A binder for this site on the Activator of Hsp90 ATPase homologue 1/2-like C-terminal domain-containing protein had to reconcile two kinds of chemistry. Aromatic and aliphatic side chains lay among acidic residues and stretches of loop backbone. Burying nonpolar groups is generally favorable, but burying a carboxylate or a backbone amide carries a cost unless a partner replaces the displaced water.

Target sequence: MRIRTEVLIDAPLDVVWRAFNDPAEITQWDASDDWRTTWASNDLRVGGLLRLRIEPRHGEAGFDFAATYTWVEPMRRIDWRMEDGRHVRVDFRETGAGVMVNQAFDAEAVPSIEEQYRDWQDVLESFACHAAAIAERAGTGGRGRAPPARTPPRGI

Starting design, a helical minibinder of 94 residues: SEEERKRLAKELLEVLDEAEKKGREKIKDPKKRKKFLEDIKKMKELVKKHGNVEVISPQALFRKFYKYMKYGSDKDGLEFYLKAFKIKEEARAQ

A model of the two together, with the target as the first chain:
Amino acid sequence: MRIRTEVLIDAPLDVVWRAFNDPAEITQWDASDDWRTTWASNDLRVGGLLRLRIEPRHGEAGFDFAATYTWVEPMRRIDWRMEDGRHVRVDFRETGAGVMVNQAFDAEAVPSIEEQYRDWQDVLESFACHAAAIAERAGTGGRGRAPPARTPPRGI
Amino acid sequence: SEEERKRLAKELLEVLDEAEKKGREKIKDPKKRKKFLEDIKKMKELVKKHGNVEVISPQALFRKFYKYMKYGSDKDGLEFYLKAFKIKEEARAQ
Repeated sequence: MRIRTEVLIDAPLDVVWRAFNDPAEITQWDASDDWRTTWASNDLRVGGLLRLRIEPRHGEAGFDFAATYTWVEPMRRIDWRMEDGRHVRVDFRETGAGVMVNQAFDAEAVPSIEEQYRDWQDVLESFACHAAAIAERAGTGGRGRAPPARTPPRGI
Repeated sequence: SEEERKRLAKELLEVLDEAEKKGREKIKDPKKRKKFLEDIKKMKELVKKHGNVEVISPQALFRKFYKYMKYGSDKDGLEFYLKAFKIKEEARAQ
């Protein structure tokens, strides 16, 4: 079963693309109240690796995430396959109102579909706030100040 | 090897059994306790059905034990997470 999330971002496409894929950017938005990505690297090409270090905000243990890119189309689409075989697709599309980012990913068996949707959607919204803030500081978004980043719900 | 996969699956089931017991004892909110126990039970069923630890992602383990830390006991939640993650790392290595 695939779960779909989406967000509309008031920022230029090149800003959105870089914010999503630049390791230095990923560590700023890929987080929640309970965890954060503390290190990231990627070789953004088909067959390249996406690697993240994910750590709890409290405690000492974390885990490493790894995936292999299976599709890379700059400014338009990336796909990756996680170590358990689950697939993720992300599309970037310019609209008259901003950049629409769509994610589609294979669901895990646990937790519920609703919980997985909320978790991924909340992180995607955190990303959207991050990208919009970059555009606002550079004067490229054409709007007022972005609202404060919304803290994603913990994986309840 | 098949023997190693079965051993690691058994070890993970033991961690999940302990987490179930502690969650029942220490998570005070009845709705959050019920949800936690249901998720742990589903994880146990998956491990038993497939006979390996790879059917439970690191993200799923992290979220469930982090939820336990939030609603139950911080110390116990971290301990269960560390045990479970070491088991998964061992499975990846061999």

All structures and binding outcomes described here were computed, and none was measured. Each variant was made from, and compared with, the best design up to that point, called the parent. Residues belong to the binder unless identified as the target's.

## Variant 1: Y66L

In helix 3, Y66 lay against target D34 and P56 and hydrogen-bonded to the backbone of target H58. According to the model, replacing it with leucine probably raised affinity for the target.

L66 gave up the hydrogen bond but kept the other contacts and reached target W35. Elsewhere, F62 met target I54 and K70 formed a salt bridge with target D34, while R63 lost its bridge to target D119. A compact, branched side chain may have fitted this nonpolar patch better than a ring. Y66L was carried forward.

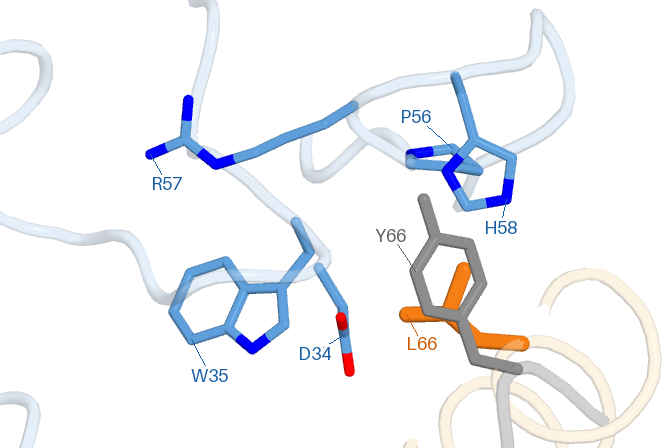
Y66L near target D34, W35, P56 and H58, with the old side chain gray, the new one orange and target residues blue. Throughout, dashed lines are the polar contacts of just the one model drawn; only those that persist from model to model count as bonds in the text.

## Variant 2: K42I and K70L

K42 in helix 2 rested on target V110, and K70 in helix 3 paired with target D34. With K42I and K70L, the binder was predicted to hold the target less tightly.

Both new side chains touched the same partners, but leucine could not form a salt bridge. That loss, or the removal of positive charge near an acidic surface, was a plausible cause. The parent was retained.

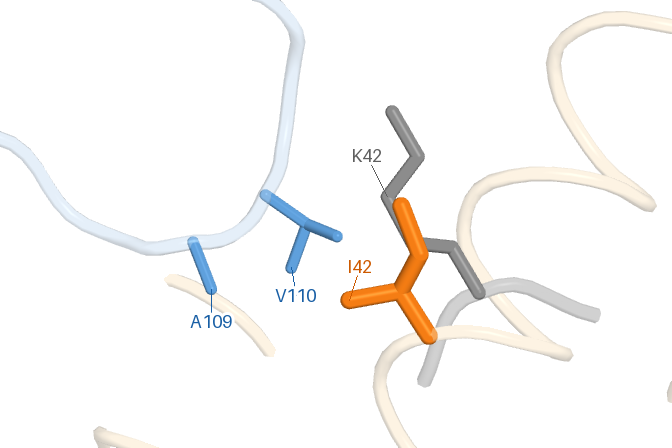
K42I beside target A109 and V110.

## Variant 3: P58M and R63K

In helix 3, P58 contacted target F63, while R63 only grazed target E108, D119 and W120. In the prediction, P58M and R63K together seemed to help binding.

M58 still lay against target F63, and K63 made only glancing contact with target W35 and D119. These contacts did not explain the gain, and neither edit could be credited alone. Both joined Y66L in the parent.

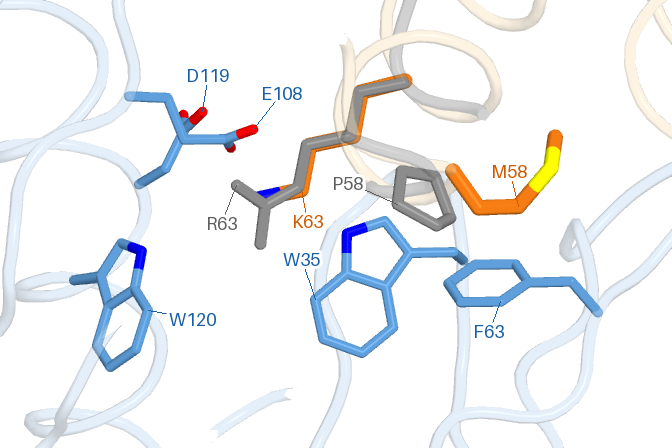
P58M and R63K with target W35, F63, E108, D119 and W120.

## Variant 4: S57Y

The loop residue S57 made a hydrogen bond to target E108. For the S57Y variant, the predicted strength of binding fell sharply.

The binder could no longer be placed reliably on the target, so no new contacts could be assigned. Serine holds its hydroxyl close to the backbone, and a much longer, bulkier tyrosine probably could not reproduce that fit. S57 was kept.

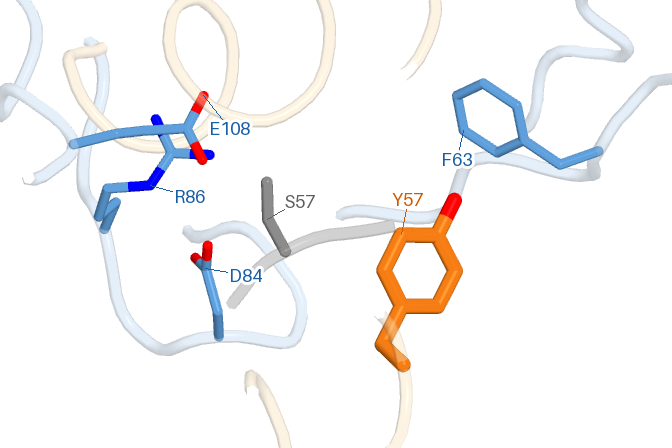
The S57Y variant laid onto the parent's pose, near target F63, D84, R86 and E108.

## Variant 5: F65Y and F85Q

F65 in helix 3 had no consistent contact with the target, and F85 in helix 4 leaned on target F63. When F65Y and F85Q were modeled, the complex was stabilized.

Y65 settled against target A61 and hydrogen-bonded to its backbone, while Q85 bonded to the backbone of target G62. F62 also reached target G62, and K63 formed a salt bridge with target D119. Supplying polar partners to the target loop may have helped, although the edits were not tested separately. Both entered the parent.

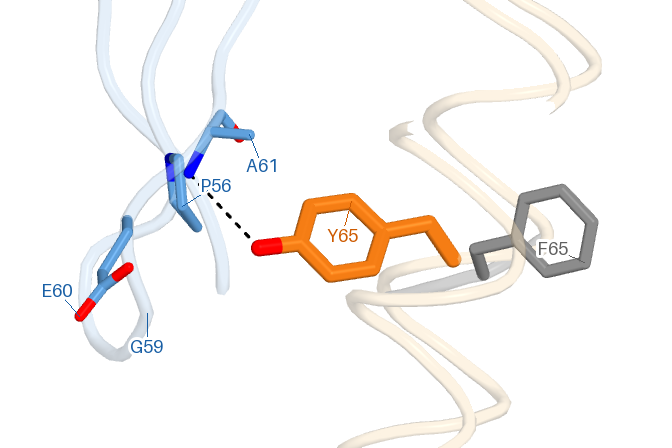
F65Y beside target P56, G59, E60 and A61.

## Variant 6: L66F

L66 sat against target W35 and P56. Exchanging it for phenylalanine was computed to be strongly detrimental.

F66 touched target D34 and W35, leaving target P56 to M69, and Q85 lost its hydrogen bond to target G62. Leucine had now outranked both tyrosine and phenylalanine, suggesting that a rigid ring was the wrong shape for this space. The parent kept L66.

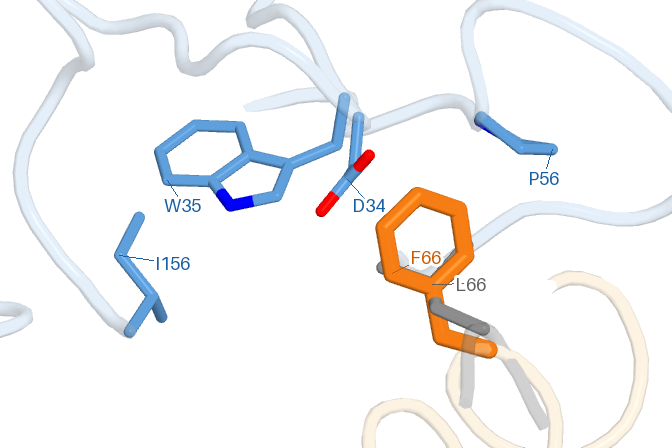
L66F among target D34, W35, P56 and I156.

## Variant 7: E54Q

E54, in a loop, had no lasting partner on the target. According to the model, E54Q probably did not alter affinity.

Q54 merely brushed target D84, and K63 lost contact with target I156. The position seemed too peripheral for its charge to matter much, and the edit was not adopted.

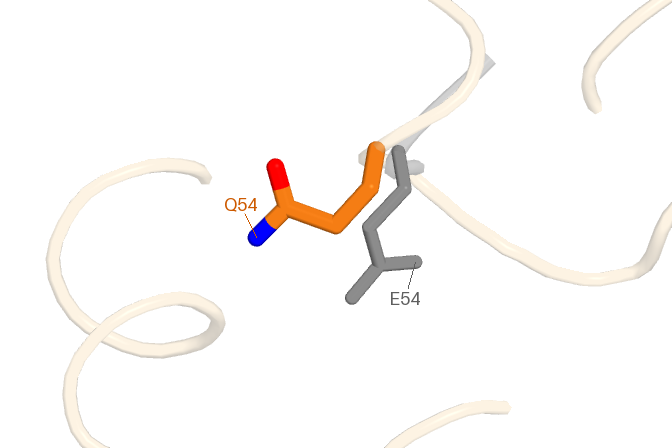
E54Q, with no target residue close enough to be drawn.

## Variant 8: D39E and R92H

D39 in helix 2 lay against target V110 and P111, near the like charge of target E115. R92 in helix 4 formed a salt bridge with target E83. With D39E and R92H, the modeled binder appeared to bind less tightly.

E39 kept the same neighbors and the same potential repulsion. H92 made no stable contact, and the bridge from K63 to target D119 also disappeared. Histidine, shorter than arginine and mostly uncharged, was probably a poor partner for target E83, though D39E may have contributed. Neither edit was kept.

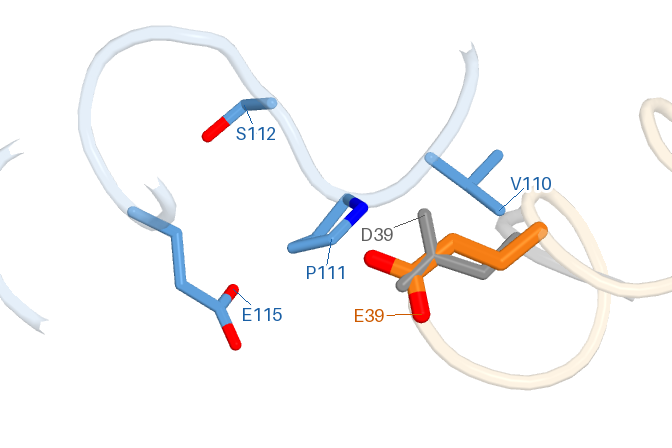
D39E near target V110, P111, S112 and E115.

## Variant 9: K63L

K63 paired with target D119 and contacted target I156. In the prediction, K63L seemed neutral for binding.

L63 lost both interactions and only skimmed target D119. The salt bridge may have been worth little, as often happens when charge attraction only just repays the cost of shedding water. The parent retained K63.

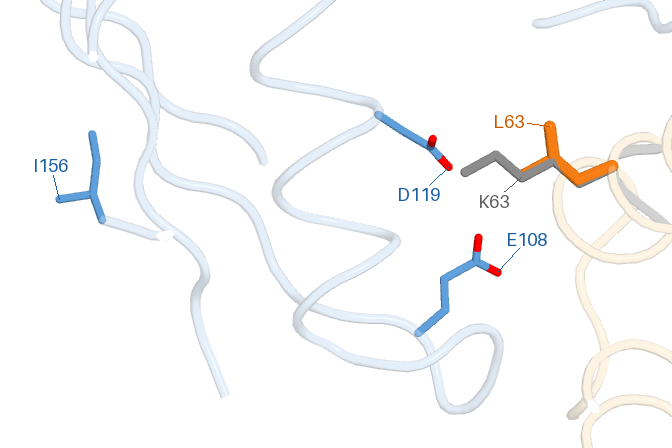
K63L with target E108, D119 and I156.

## Variant 10: Q85V

Q85 hydrogen-bonded to the backbone of target G62. For the Q85V variant, the predicted strength of binding persisted.

V85 had no regular target contact, and the contacts of F62 with target E55 and of Y81 with target G62 lapsed. The glutamine's hydrogen bond thus appeared dispensable. The gain in variant 5 may have come instead from Y65 or from removing F85. The parent was unchanged.

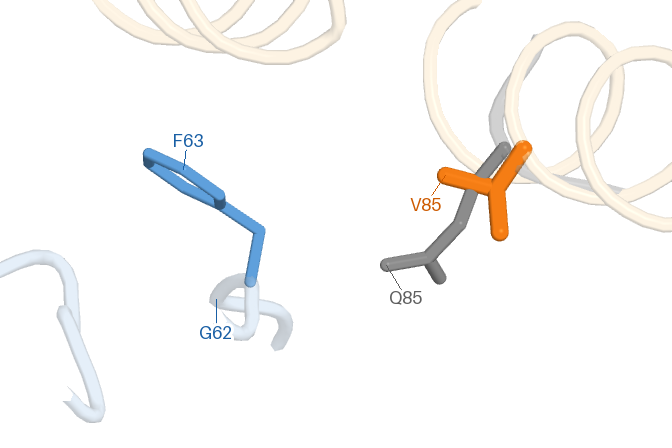
Q85V beside target G62 and F63.

## Variant 11: F62V and Y65L

F62 in helix 3 nestled among target W35, I54, E55, P56, G62 and F63, while Y65 engaged target A61 and its backbone. When F62V and Y65L were modeled, the complex was severely destabilized.

No dependable binding arrangement emerged. Valine was probably too small to fill the space of the phenyl ring, and leucine had no hydroxyl to offer the backbone. Either loss could have dominated, and both aromatic residues were kept.

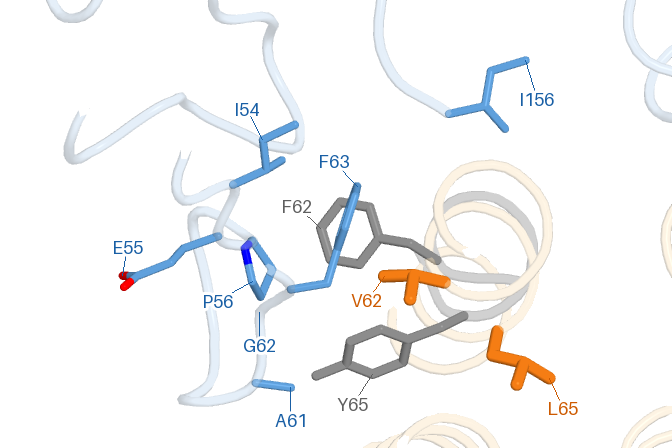
F62V and Y65L with target I54, E55, P56, A61, G62 and F63.

## Variant 12: S57Y and Q59D

S57 bonded to target E108, and Q59, early in helix 3, rested on target F63. The combination of S57Y and Q59D was computed to be highly detrimental.

Y57 pressed against target D84 and E108 without the hydrogen bond. D59 still touched target F63 and gained a salt bridge to target R86, but sat near the negative charges of target D84 and E108. K63 lost its bridge to target D119. Since S57Y alone had fared very poorly, it may have accounted for this result, with the effect of Q59D unresolved. Both edits were discarded.

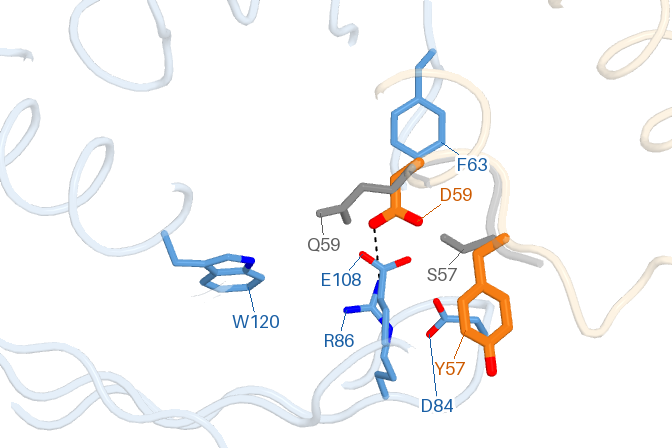
S57Y and Q59D among target F63, D84, R86, E108 and W120.

## Variant 13: D39W and K70N

D39 contacted target V110 and P111, while K70 only lightly touched target D34 in this parent. According to the model, D39W with K70N probably lowered affinity by a wide margin.

W39 kept both contacts without the like charge near target E115, N70 hydrogen-bonded to target D34, and L46 reached target A109. Nothing in these contacts explained the decline. Tryptophan's bulk or the loss of lysine's charge may have mattered. The parent was retained.

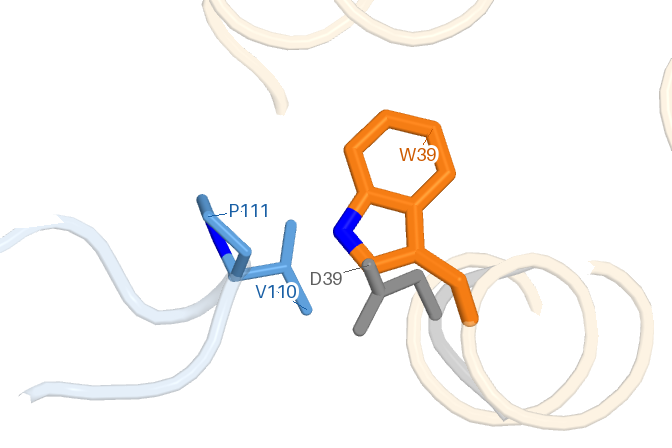
D39W beside target V110 and P111.

## Variant 14: K42V

K42 lay against target V110. With K42V, the binder was predicted to hold the target about as tightly as before.

V42 preserved the contact, which suggested that lysine contributed mainly through its hydrocarbon portion. This made K70L the likelier cause of the decline in variant 2, although isoleucine was never tested alone. K42V was not carried forward.

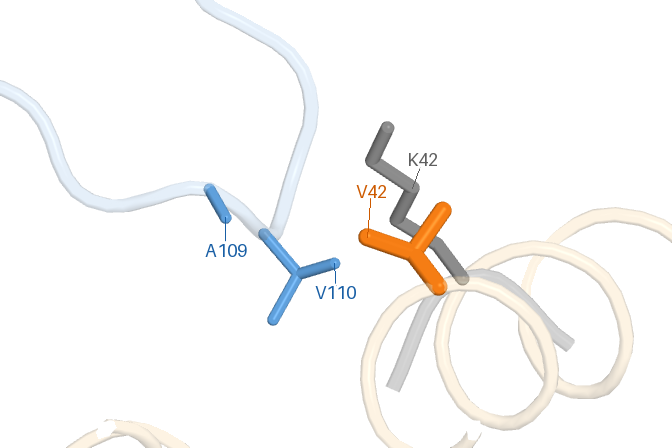
K42V next to target A109 and V110.

## Variant 15: A60T and K67R

In helix 3, A60 just reached target E108 and V110, and K67 made marginal contact with target E115. In the prediction, A60T and K67R together seemed to hurt binding.

T60 hydrogen-bonded to target E108 and lay against target V110, R67 grazed target E115 and D119, and D39 lost contact with target P111. The added hydrogen bond did not guarantee a better design. Threonine, which is β-branched, may have crowded the interface or suited the helix less well, but the edits could not be separated. Neither was adopted.

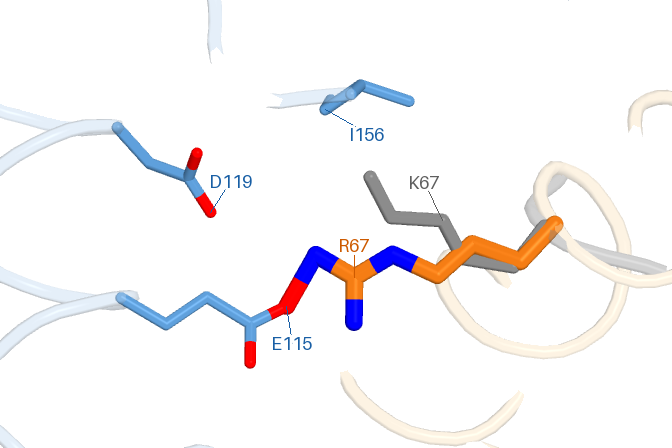
K67R near target E115, D119 and I156.

## Variant 16: L82W and R92H

In helix 4, L82 brushed target A61, and R92 paired with target E83. For the variant with L82W and R92H, the predicted strength of binding shrank.

Despite its size, W82 made only faint contact with target E60 and A61, and H92 again found no steady partner. Both variants containing R92H had ranked lower, which implicated the lost salt bridge without isolating it. The parent was kept.

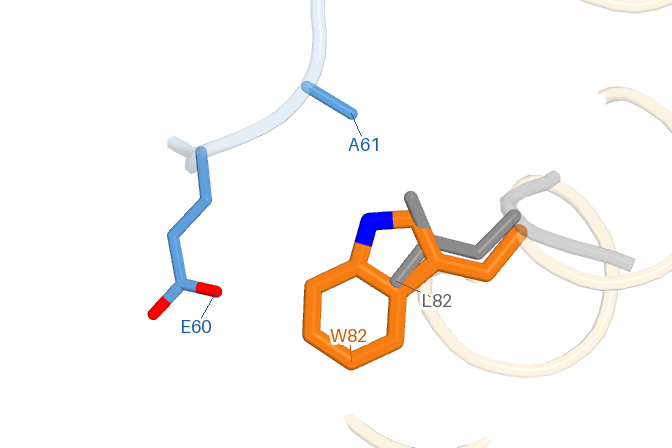
L82W beside target E60 and A61.

## The final design and the target's preferences

The best design was variant 5, which carried P58M, R63K, F65Y, Y66L and F85Q. It ranked far above the starting design, and its interface was predicted with confidence.

Final sequence: SEEERKRLAKELLEVLDEAEKKGREKIKDPKKRKKFLEDIKKMKELVKKHGNVEVISMQALFKKYLKYMKYGSDKDGLEFYLKAQKIKEEARAQ

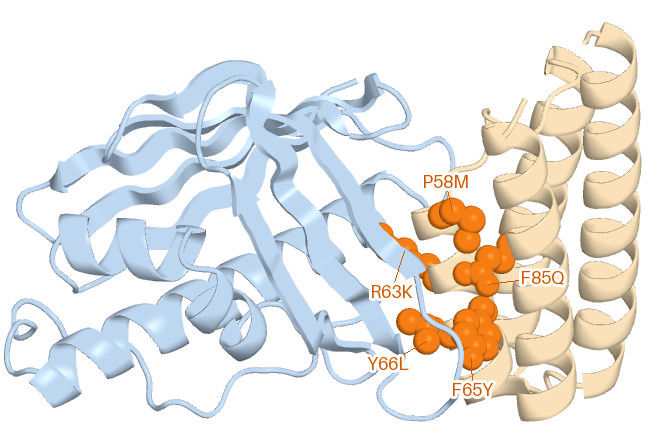
The whole final complex, with the target pale blue, the binder pale orange and the side chains that differ from the start as orange spheres.

The predictions favored an interface centered on helix 3. An aromatic F62 covered the nonpolar patch around target W35, I54, P56 and F63, with Q59 alongside and leucine preferred to a ring at position 66. Y65, Y81 and Q85 offered hydrogen bonds to the backbone of target A61 and G62, although valine served about as well at position 85. At position 57, the preference was for a small hydrogen-bonding side chain facing target E108.

Around this center, D39, K42 and M43 covered target V110, and K35 paired with target E115. The predictions tentatively favored keeping R92 for target E83 and K70 near target D34, whereas charge at positions 42, 54 and 63 appeared optional. They disfavored tyrosine at position 57, aromatic rings at position 66, and the joint replacement of F62 and Y65 by smaller aliphatic residues. Larger side chains at positions 39, 60, 67 and 82 also appeared only in lower-ranked variants, though always alongside another edit.